How can a binder grip a site that is partly greasy and partly polar? On this LysR substrate-binding domain-containing protein from Rhodobacterales, hydrophobic helix side chains lie beside an exposed stretch of backbone, serines and glutamates. A nanobody has to cover the first while supplying hydrogen-bond partners for the rest. All structures and outcomes here come from a predictive model, and real binding may differ.

Target sequence: MSVEKVIDISISSNFHEFIPSAILRLQYIFPNIKIEVTAEGLTAFGTLEADVPKFEREVIYQIYREKIFHETLPLRQSLYQMLAL

Starting nanobody: QVQLVESGGGLVQAGGSLRLSCAASGRTDSINSMGWFRQAPGKEREFVAAITVSDGSTYYADSVKGRFTISRDNAKNTVYLQMNSLKPEDTAVYYCAANPGFIIIKSVRYVDYWGQGTQVTVSS

Predicted starting complex, target first:
Amino acid sequence: MSVEKVIDISISSNFHEFIPSAILRLQYIFPNIKIEVTAEGLTAFGTLEADVPKFEREVIYQIYREKIFHETLPLRQSLYQMLAL
Amino acid sequence: QVQLVESGGGLVQAGGSLRLSCAASGRTDSINSMGWFRQAPGKEREFVAAITVSDGSTYYADSVKGRFTISRDNAKNTVYLQMNSLKPEDTAVYYCAANPGFIIIKSVRYVDYWGQGTQVTVSS
């Protein structure tokens, strides 16, 4: 008999595009937690002994970080062009 | 820095209807998810319904699907819970809830702001 602790996180749809990239970083930070994209957000497996509050805070941070990275891309590309004078 | 004020609670017979309102004030431009939780005597506070500000998506606990409807008036920063086909087990204090983040408030641990609660009592 095997029961795996599962955490489902529902995420606002306007942030769904950032989830795949955030998961790559989350899996590096939490190598023992398996994370899958779902229709509503993401599901994390193997959280039975994990610090769930810390994991949830990191999910928030990584998704927001991806959004900021995506929103600043035009400025960063413009800066790269200027430096290549 | 957000204040939530509920109204619309009361006593109603089983099978009846009630409409709850939750008015938000303060820094309401930071709110992304609003919703309702309820707490019956001797039980933990449980999720009822949530709505997102950005696209109006709605979420319901299984126990209320098909009977309750959450909606939002963006102009007034007000969220409504239409409760139909009420049952005695719906008796509880209903709390308005909100957070500024992108996580949908389906659990108390994602809630940043709470209202004071409004009593709903369903008699048989």
């Amino acid at each position: 008999m095997s029961v795996e602790k599962v955490i489902d996180i529902s995420i606002s749809s306007n942030f769904h595009e950032f989830i795949p990239s955030a998961i790559l970083r989350l899996q590096y930070i939490f190598p023992n937690i398996k994370i899958e994209v779902t229709a509503e957000g993401l599901t994390a497996f193997g959280t039975l002994e994990a610090d769930v509050p810390k994991f949830e805070r990191e999910v928030i941070y990584q998704i927001y970080r991806e959004k900021i990275f995506h929103e600043t891309l035009p400025l960063r590309q413009s800066l790269y062009q200027m430096l290549a004078l | 820095q957000v204040q939530l004020v509920e109204s619309g609670g009361g006593l109603v017979q089983a099978g009846g209807s009630l409409r709850l309102s939750c008015a938000a004030s303060g820094r309401t431009d930071s709110i992304n998810s609003m919703g309702w939780f309820r707490q019956a005597p001797g039980k933990e506070r449980e999720f009822v319904a949530a709505i997102t500000v950005s696209d109006g998506s709605t979420y319901y606990a299984d126990s209320v699907k098909g009977r309750f409807t959450i909606s939002r008036d963006n102009a007034k920063n007000t969220v409504y819970l239409q409760m139909n086909s009420l049952k005695p087990e719906d008796t509880a204090v209903y709390y308005c809830a909100a957070n500024p983040g992108f996580i949908i408030i389906k659990s108390v641990r994602y809630v940043d702001y709470w209202g004071q609660g409004t009593q709903v009592t369903v008699s048989s």

Residues are numbered sequentially along each chain, without an antibody numbering scheme. Initially, the binder's CDR3 loop pairs its backbone with target Ser10 and Ser12, sets Phe102 against the helices and reaches Glu40 and Glu56, while CDR2 hydrogen-bonds to Ser12 and Ser13. Every mutation is in the binder, and each variant is built on and compared with the baseline, the best design so far.

What happens with Phe102Tyr and Tyr110Ile in CDR3?

Prediction: Predicted affinity is much lower, and the binder cannot be placed reliably. Phe102 lies among target Ile11, Phe15, Ile60, Ile63 and Tyr64, where an added hydroxyl may lack a partner. Isoleucine at 110 also cannot keep tyrosine's hydrogen bond to target Glu56.

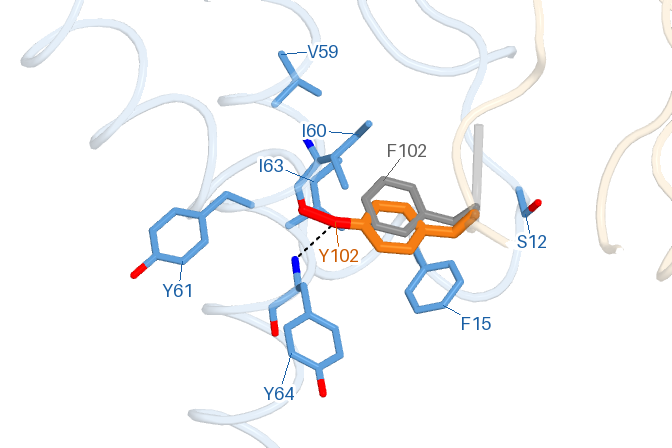
Phe102Tyr near target Phe15, Ile60, Ile63 and Tyr64, with the old side chain gray, the new one orange and target residues blue. Dashes in these pictures mark polar contacts in a single prediction; the text follows the consensus of the predictions, so the two can differ.

What about Tyr59Arg in CDR2 with Lys106Leu in CDR3?

Prediction: The pair is predicted to destabilize the complex greatly, leaving its geometry uncertain. In the baseline, Tyr59 rests against target Glu40, and Lys106 forms a salt bridge with Glu40 and a hydrogen bond to Ser10. Leucine can make neither bond, and arginine apparently does not compensate.

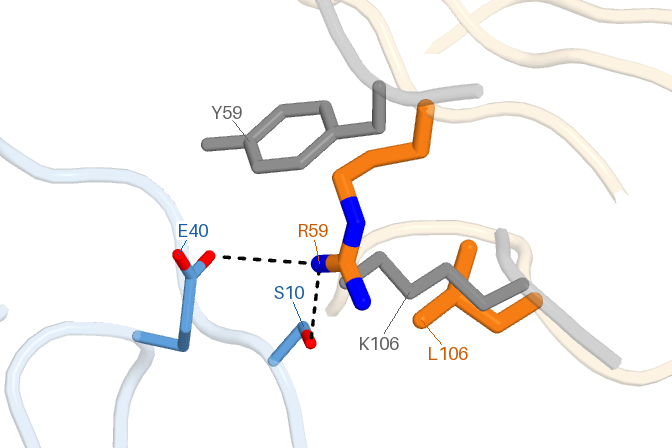
Lys106Leu and Tyr59Arg beside target Ser10 and Glu40.

How do Phe102Tyr, Ile104Leu and Arg109Ser fare?

Prediction: They are predicted to be very harmful, and no dependable arrangement emerges. Besides adding the hydroxyl at 102, they reshape the side chain lying along target Ser10 to Ser12 and remove the charge that pairs with Glu56. Any of these could be responsible.

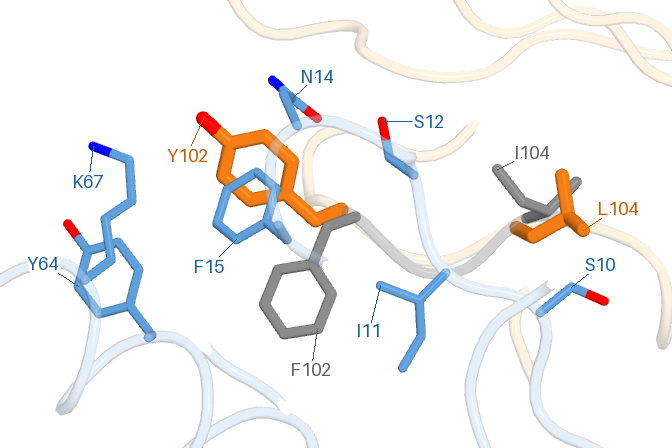
Phe102Tyr and Ile104Leu overlaid on the baseline's pose, near target Ser10, Ile11, Ser12 and Phe15.

What follows from Tyr59Leu, Ile103Tyr and Tyr110Lys?

Prediction: Predicted affinity is far lower, with no trustworthy binding mode. Ile103 fits against target Ile9 and Ile60, where tyrosine may be too bulky. The variant also gives up the aromatic rings that touch target Glu40 and Glu56.

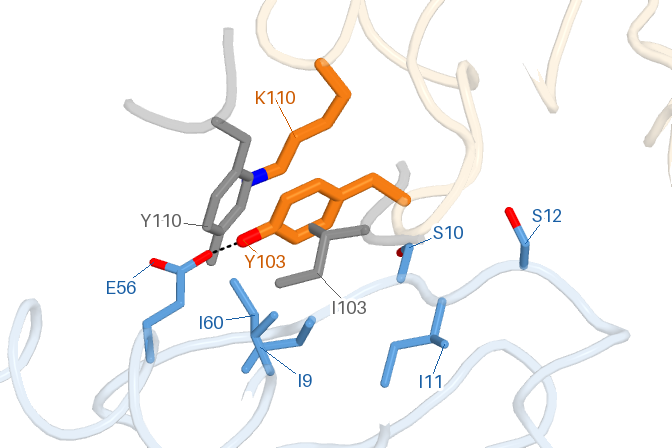
Ile103Tyr and Tyr110Lys with target Ile9, Glu56 and Ile60.

What do Ser54Phe, Phe102Pro and Tyr110His do?

Prediction: Together they are predicted to stabilize the complex, and they become the baseline. In CDR2, Phe54 trades serine's hydrogen bond to target Ser12 for contact with Asn14. Pro102 loses Ile11 but still meets Phe15, Ile60, Ile63 and Tyr64, and keeps the backbone bond to Ser12. His110 preserves the hydrogen bond to Glu56.

Elsewhere, binder Asn32 reaches target Phe15, Ile103 reaches Glu56, and the backbone of Pro100 bonds to Tyr64. A compact, rigid proline may let the loop settle closer, though no single mutation can be credited.

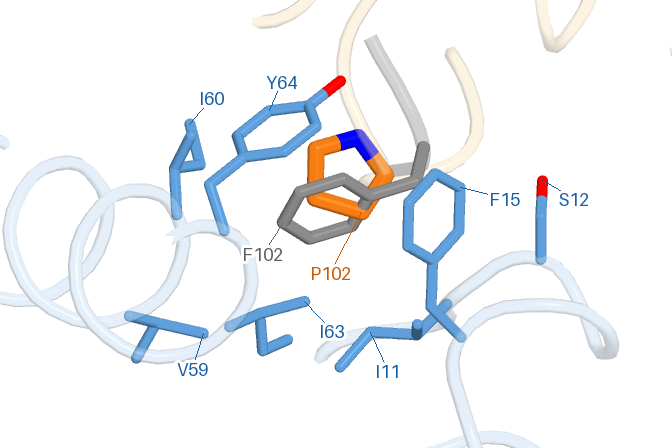
Phe102Pro among target Ser12, Phe15, Ile60, Ile63 and Tyr64.

What is the effect of Gly101Phe and Pro102Tyr?

Prediction: Predicted affinity is much lower, and the binder's position is unresolved. Gly101 only grazes target Tyr64, while Pro102 nestles against the helices. Adjacent aromatic rings could crowd this space, and both substitutions change the backbone shapes available to the loop.

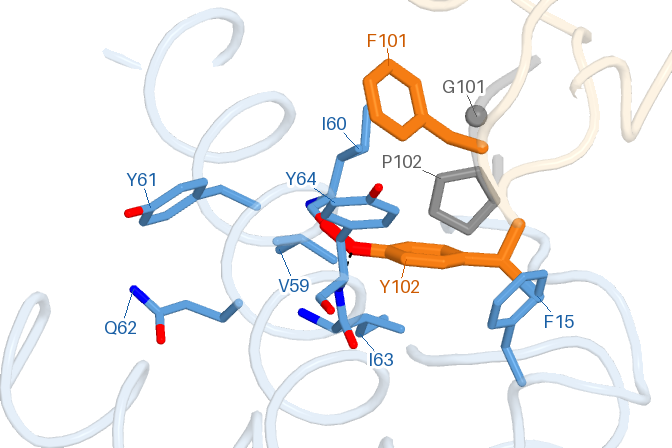
Gly101Phe and Pro102Tyr near target Phe15, Ile60, Ile63 and Tyr64.

How does the complex respond to Ile104Val and Val111Ala?

Prediction: Predicted affinity is higher, and both mutations carry forward. Val104 retains the backbone bond to target Ser10 and contact with Ser10 and Ile11, but no longer lies against Ser12. Position 111 has no steady target contact before or after, and binder Lys106 loses its salt bridge to Glu40. The contacts do not explain the gain.

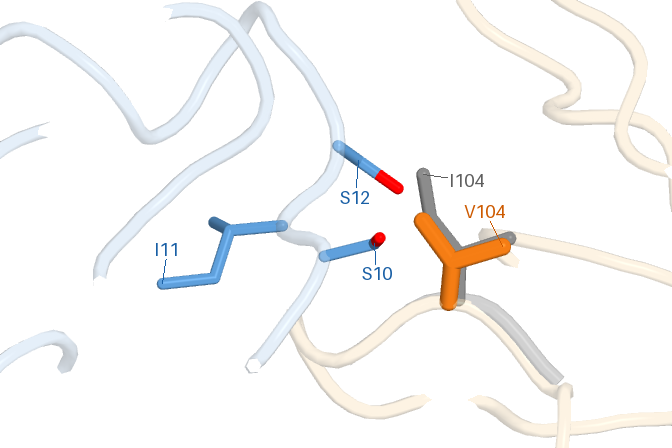
Ile104Val alongside target Ser10, Ile11 and Ser12.

What comes of Phe54Asp, Pro102Ala and Arg109Leu?

Prediction: This set is predicted to be very harmful, and the model finds no convincing fit. It replaces the ring against target Asn14 with a charge, offers the hydrophobic patch only a methyl group, and removes the salt bridge to Glu56. These losses plausibly add up.

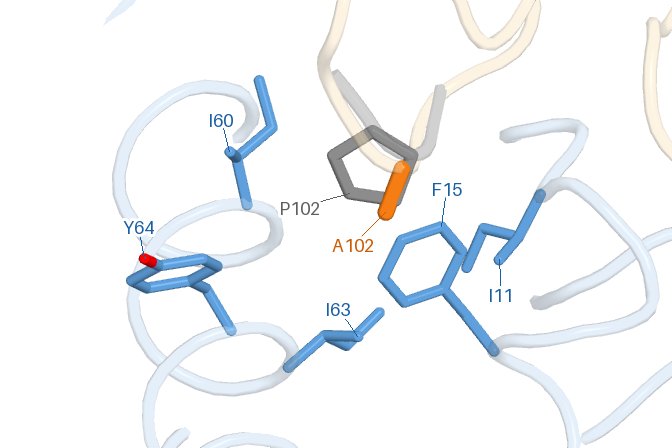
Pro102Ala facing target Phe15, Ile60, Ile63 and Tyr64.

What about Asp29Ser in CDR1 with Arg109Lys?

Prediction: Predicted affinity is lower. Neither residue at 29 steadily touches the target. Lys109 keeps the salt bridge to target Glu56 but not arginine's packing against it, and binder Ile103 and His110 lose their Glu56 contacts too. Arginine's broad, flat tip may organize this corner in a way that charge alone cannot.

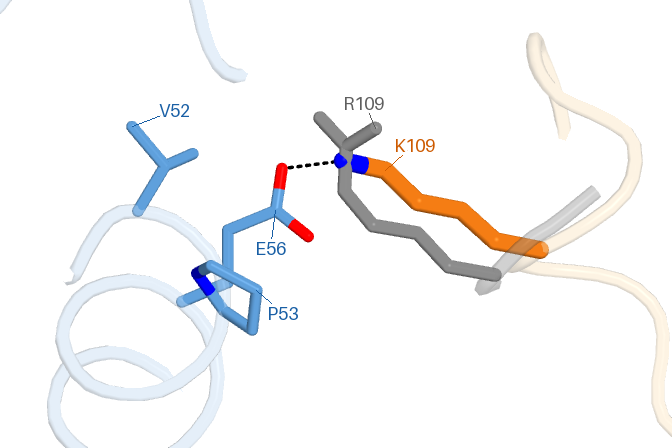
Arg109Lys near target Val52, Pro53 and Glu56.

How do Phe54Leu, Asp55Ser and Pro102Leu compare with the baseline?

Prediction: They are predicted to destabilize the complex greatly. Leu54 still touches target Asn14, Ser55 still bonds to Ser13, and Leu102 keeps proline's partners while adding Ile11. However, binder Asn32 leaves Phe15 and Pro100 loses its bond to Tyr64. The larger residue at 102 may hold neighboring parts of the binder away.

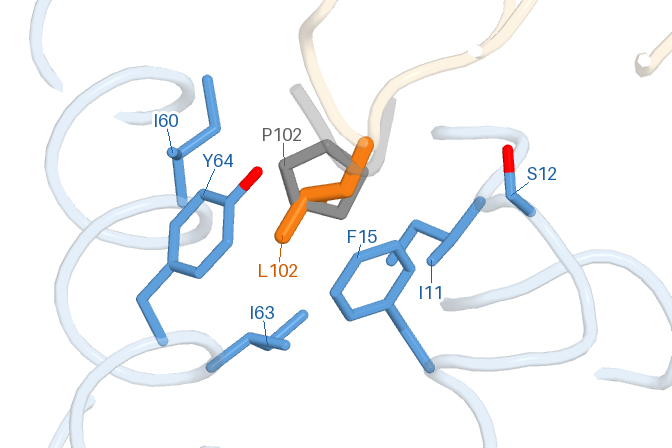
Pro102Leu among target Ile11, Phe15, Ile60, Ile63 and Tyr64.

What happens with Phe54Ser, Pro100Val and Ile105Pro?

Prediction: Predicted affinity is far lower. Ser54 touches target Asn14 and bonds to Ser13, Val100 keeps the backbone bond to Tyr64, and position 105 still makes no steady contact. Binder Tyr59 and Lys106 regain Glu40, while Ile103 loses Glu56. These contacts hardly account for the drop; proline at 105 might distort the loop beside its backbone pairing.

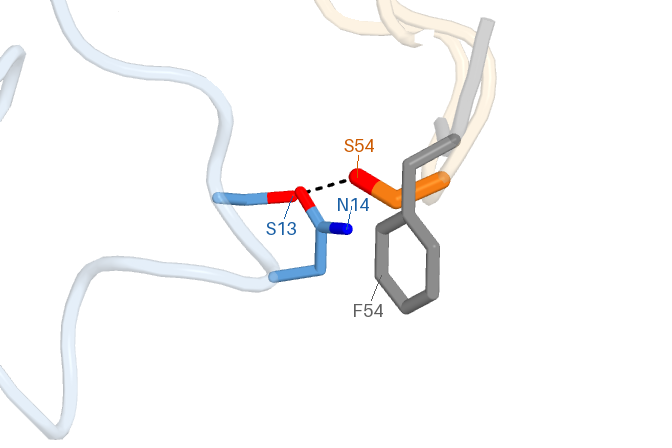
Phe54Ser beside target Ser13 and Asn14.

What do Asn32Asp, Pro100Val and Gly101Ser bring?

Prediction: The combination is predicted to be helpful and becomes the baseline. In CDR1, Asp32 touches target Phe15 as asparagine did. Val100 now only brushes Tyr64, without the backbone bond, and Ser101 lightly meets Phe15 and Ile60 as well as Tyr64. No strong new contact explains the gain, which may reflect loop shape.

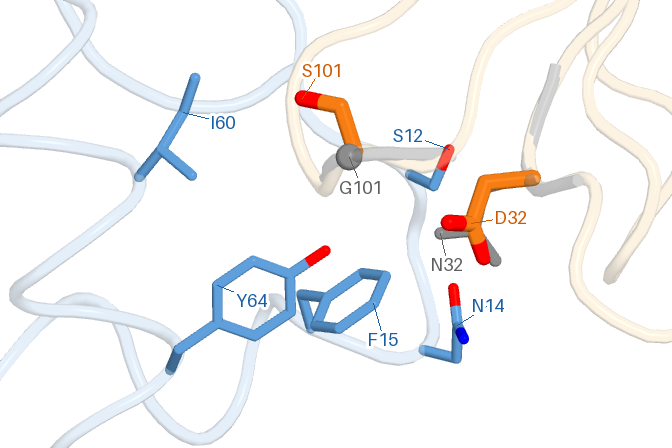
Asn32Asp and Gly101Ser near target Phe15, Ile60 and Tyr64.

What results from Phe54Ser, Ile103Arg and Lys106Ser?

Prediction: Predicted affinity is much lower, with no reliable placement. The variant removes the ring now covering target Ser13 and Asn14 and shortens the side chain bonding to Ser10. It also puts a charge where Ile103 meets Ile9 and Ile60, probably a poor match despite nearby Glu56.

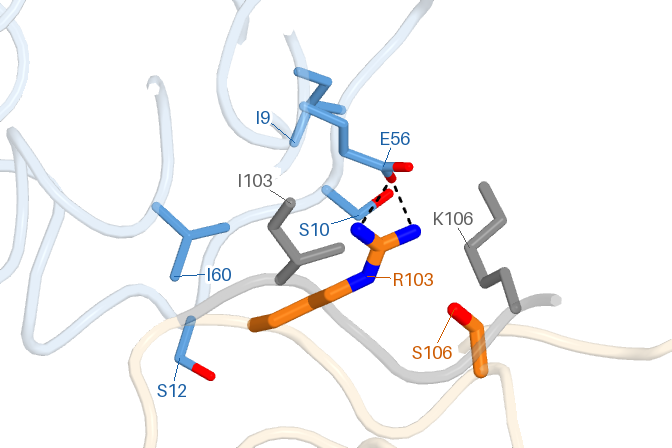
Ile103Arg and Lys106Ser with target Ile9, Ser10, Glu56 and Ile60.

How do Thr52Ser, Phe54Asn and Lys106Phe fare?

Prediction: These are predicted to be very harmful, leaving the binding mode in doubt. Thr52 rests on target Ser12 and Phe54 on Ser13 and Asn14, so smaller residues likely thin the CDR2 contact. Phenylalanine at 106 cannot supply lysine's hydrogen bond to Ser10.

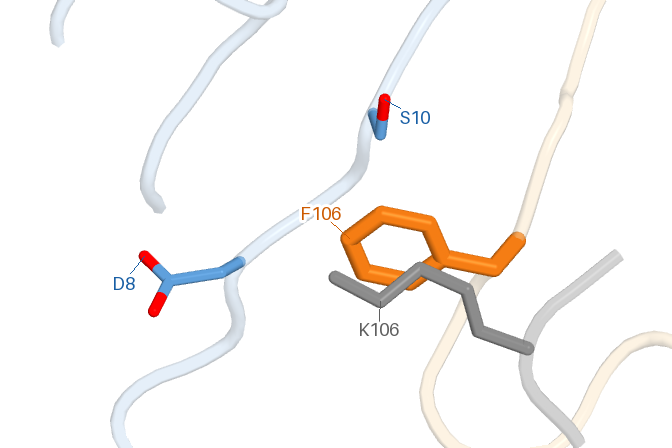
Lys106Phe near target Asp8 and Ser10.

What is the effect of Asp55Glu and Pro102Thr?

Prediction: The pair is predicted to destabilize the complex greatly. Glu55 keeps the bond to target Ser13, adding packing and a bond to its backbone. Thr102 retains Ser12, Phe15, Ile63 and Tyr64 but loses Ile60, which binder Ser101 now presses against. A hydroxyl in this greasy patch, or the loss of proline's rigidity, may outweigh the added contacts.

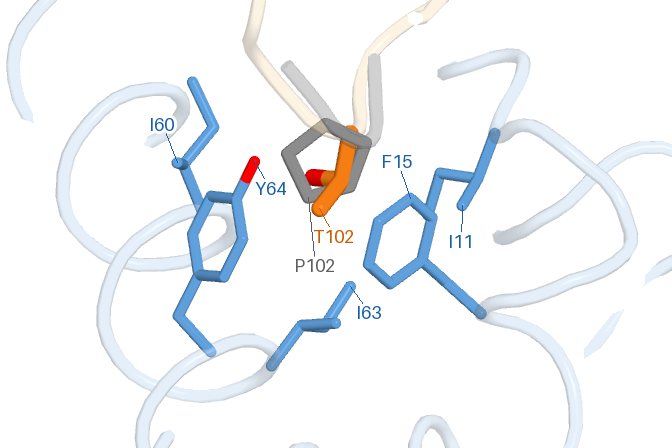
Pro102Thr facing target Phe15, Ile60, Ile63 and Tyr64.

What follows from Phe54Ile, Ile103Trp and Lys106Leu?

Prediction: Predicted affinity is far lower, and the model cannot settle on an arrangement. Tryptophan may overfill the space by target Ile9 and Ile60. The variant also gives up the flat ring over Ser13 and Asn14 and the side-chain bond to Ser10.

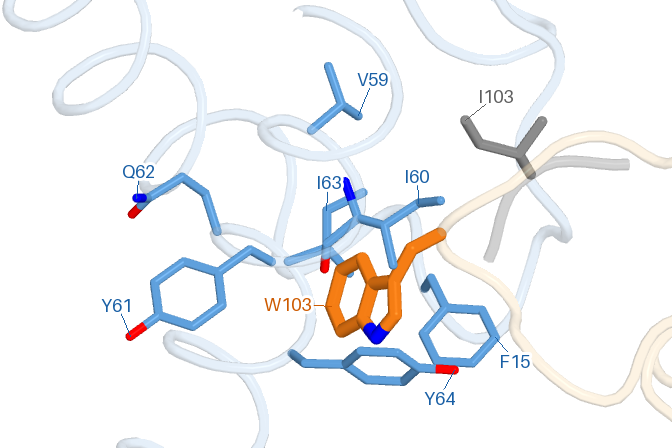
Ile103Trp overlaid on the baseline's pose, near target Phe15, Ile60, Ile63 and Tyr64.

Which design comes out best overall?

It carries Asn32Asp, Ser54Phe, Pro100Val, Gly101Ser, Phe102Pro, Ile104Val, Tyr110His and Val111Ala. Its predicted affinity is much higher than the starting nanobody's, and its interface is modelled with confidence.

Final sequence: QVQLVESGGGLVQAGGSLRLSCAASGRTDSIDSMGWFRQAPGKEREFVAAITVFDGSTYYADSVKGRFTISRDNAKNTVYLQMNSLKPEDTAVYYCAANVSPIVIKSVRHADYWGQGTQVTVSS

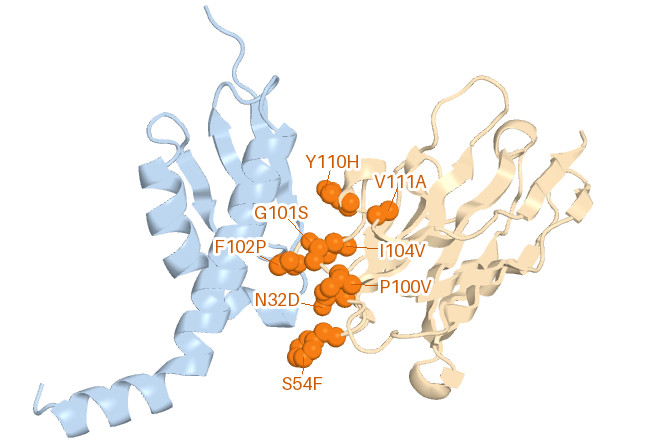
The whole final complex, with the target pale blue, the binder pale orange and side chains that differ from the start as orange spheres.

What does this target want from a binder?

The predictions favor a CDR3 whose backbone pairs with target Ser10 and Ser12, with compact hydrophobic side chains alongside: Pro102 against Phe15, Ile60, Ile63 and Tyr64, Ile103 against Ile9 and Ile60, and Val104 along Ser10 and Ile11. Around that core, they favor binder Arg109 and a hydrogen-bonding ring such as His110 at target Glu56, and Lys106 bonding to Ser10. The salt bridge to Glu40 appears dispensable. In CDR2, the favored arrangement has Thr52 on target Ser12, aromatic Phe54 over Ser13 and Asn14, and Asp55 bonding to Ser13.

The predictions discourage tyrosine at binder position 102 or replacing proline once it is there, bulky or charged residues at 103, and giving up Phe54, Lys106 or Arg109. Because every variant combines mutations, these preferences are inferences, and added contacts alone do not guarantee higher predicted affinity.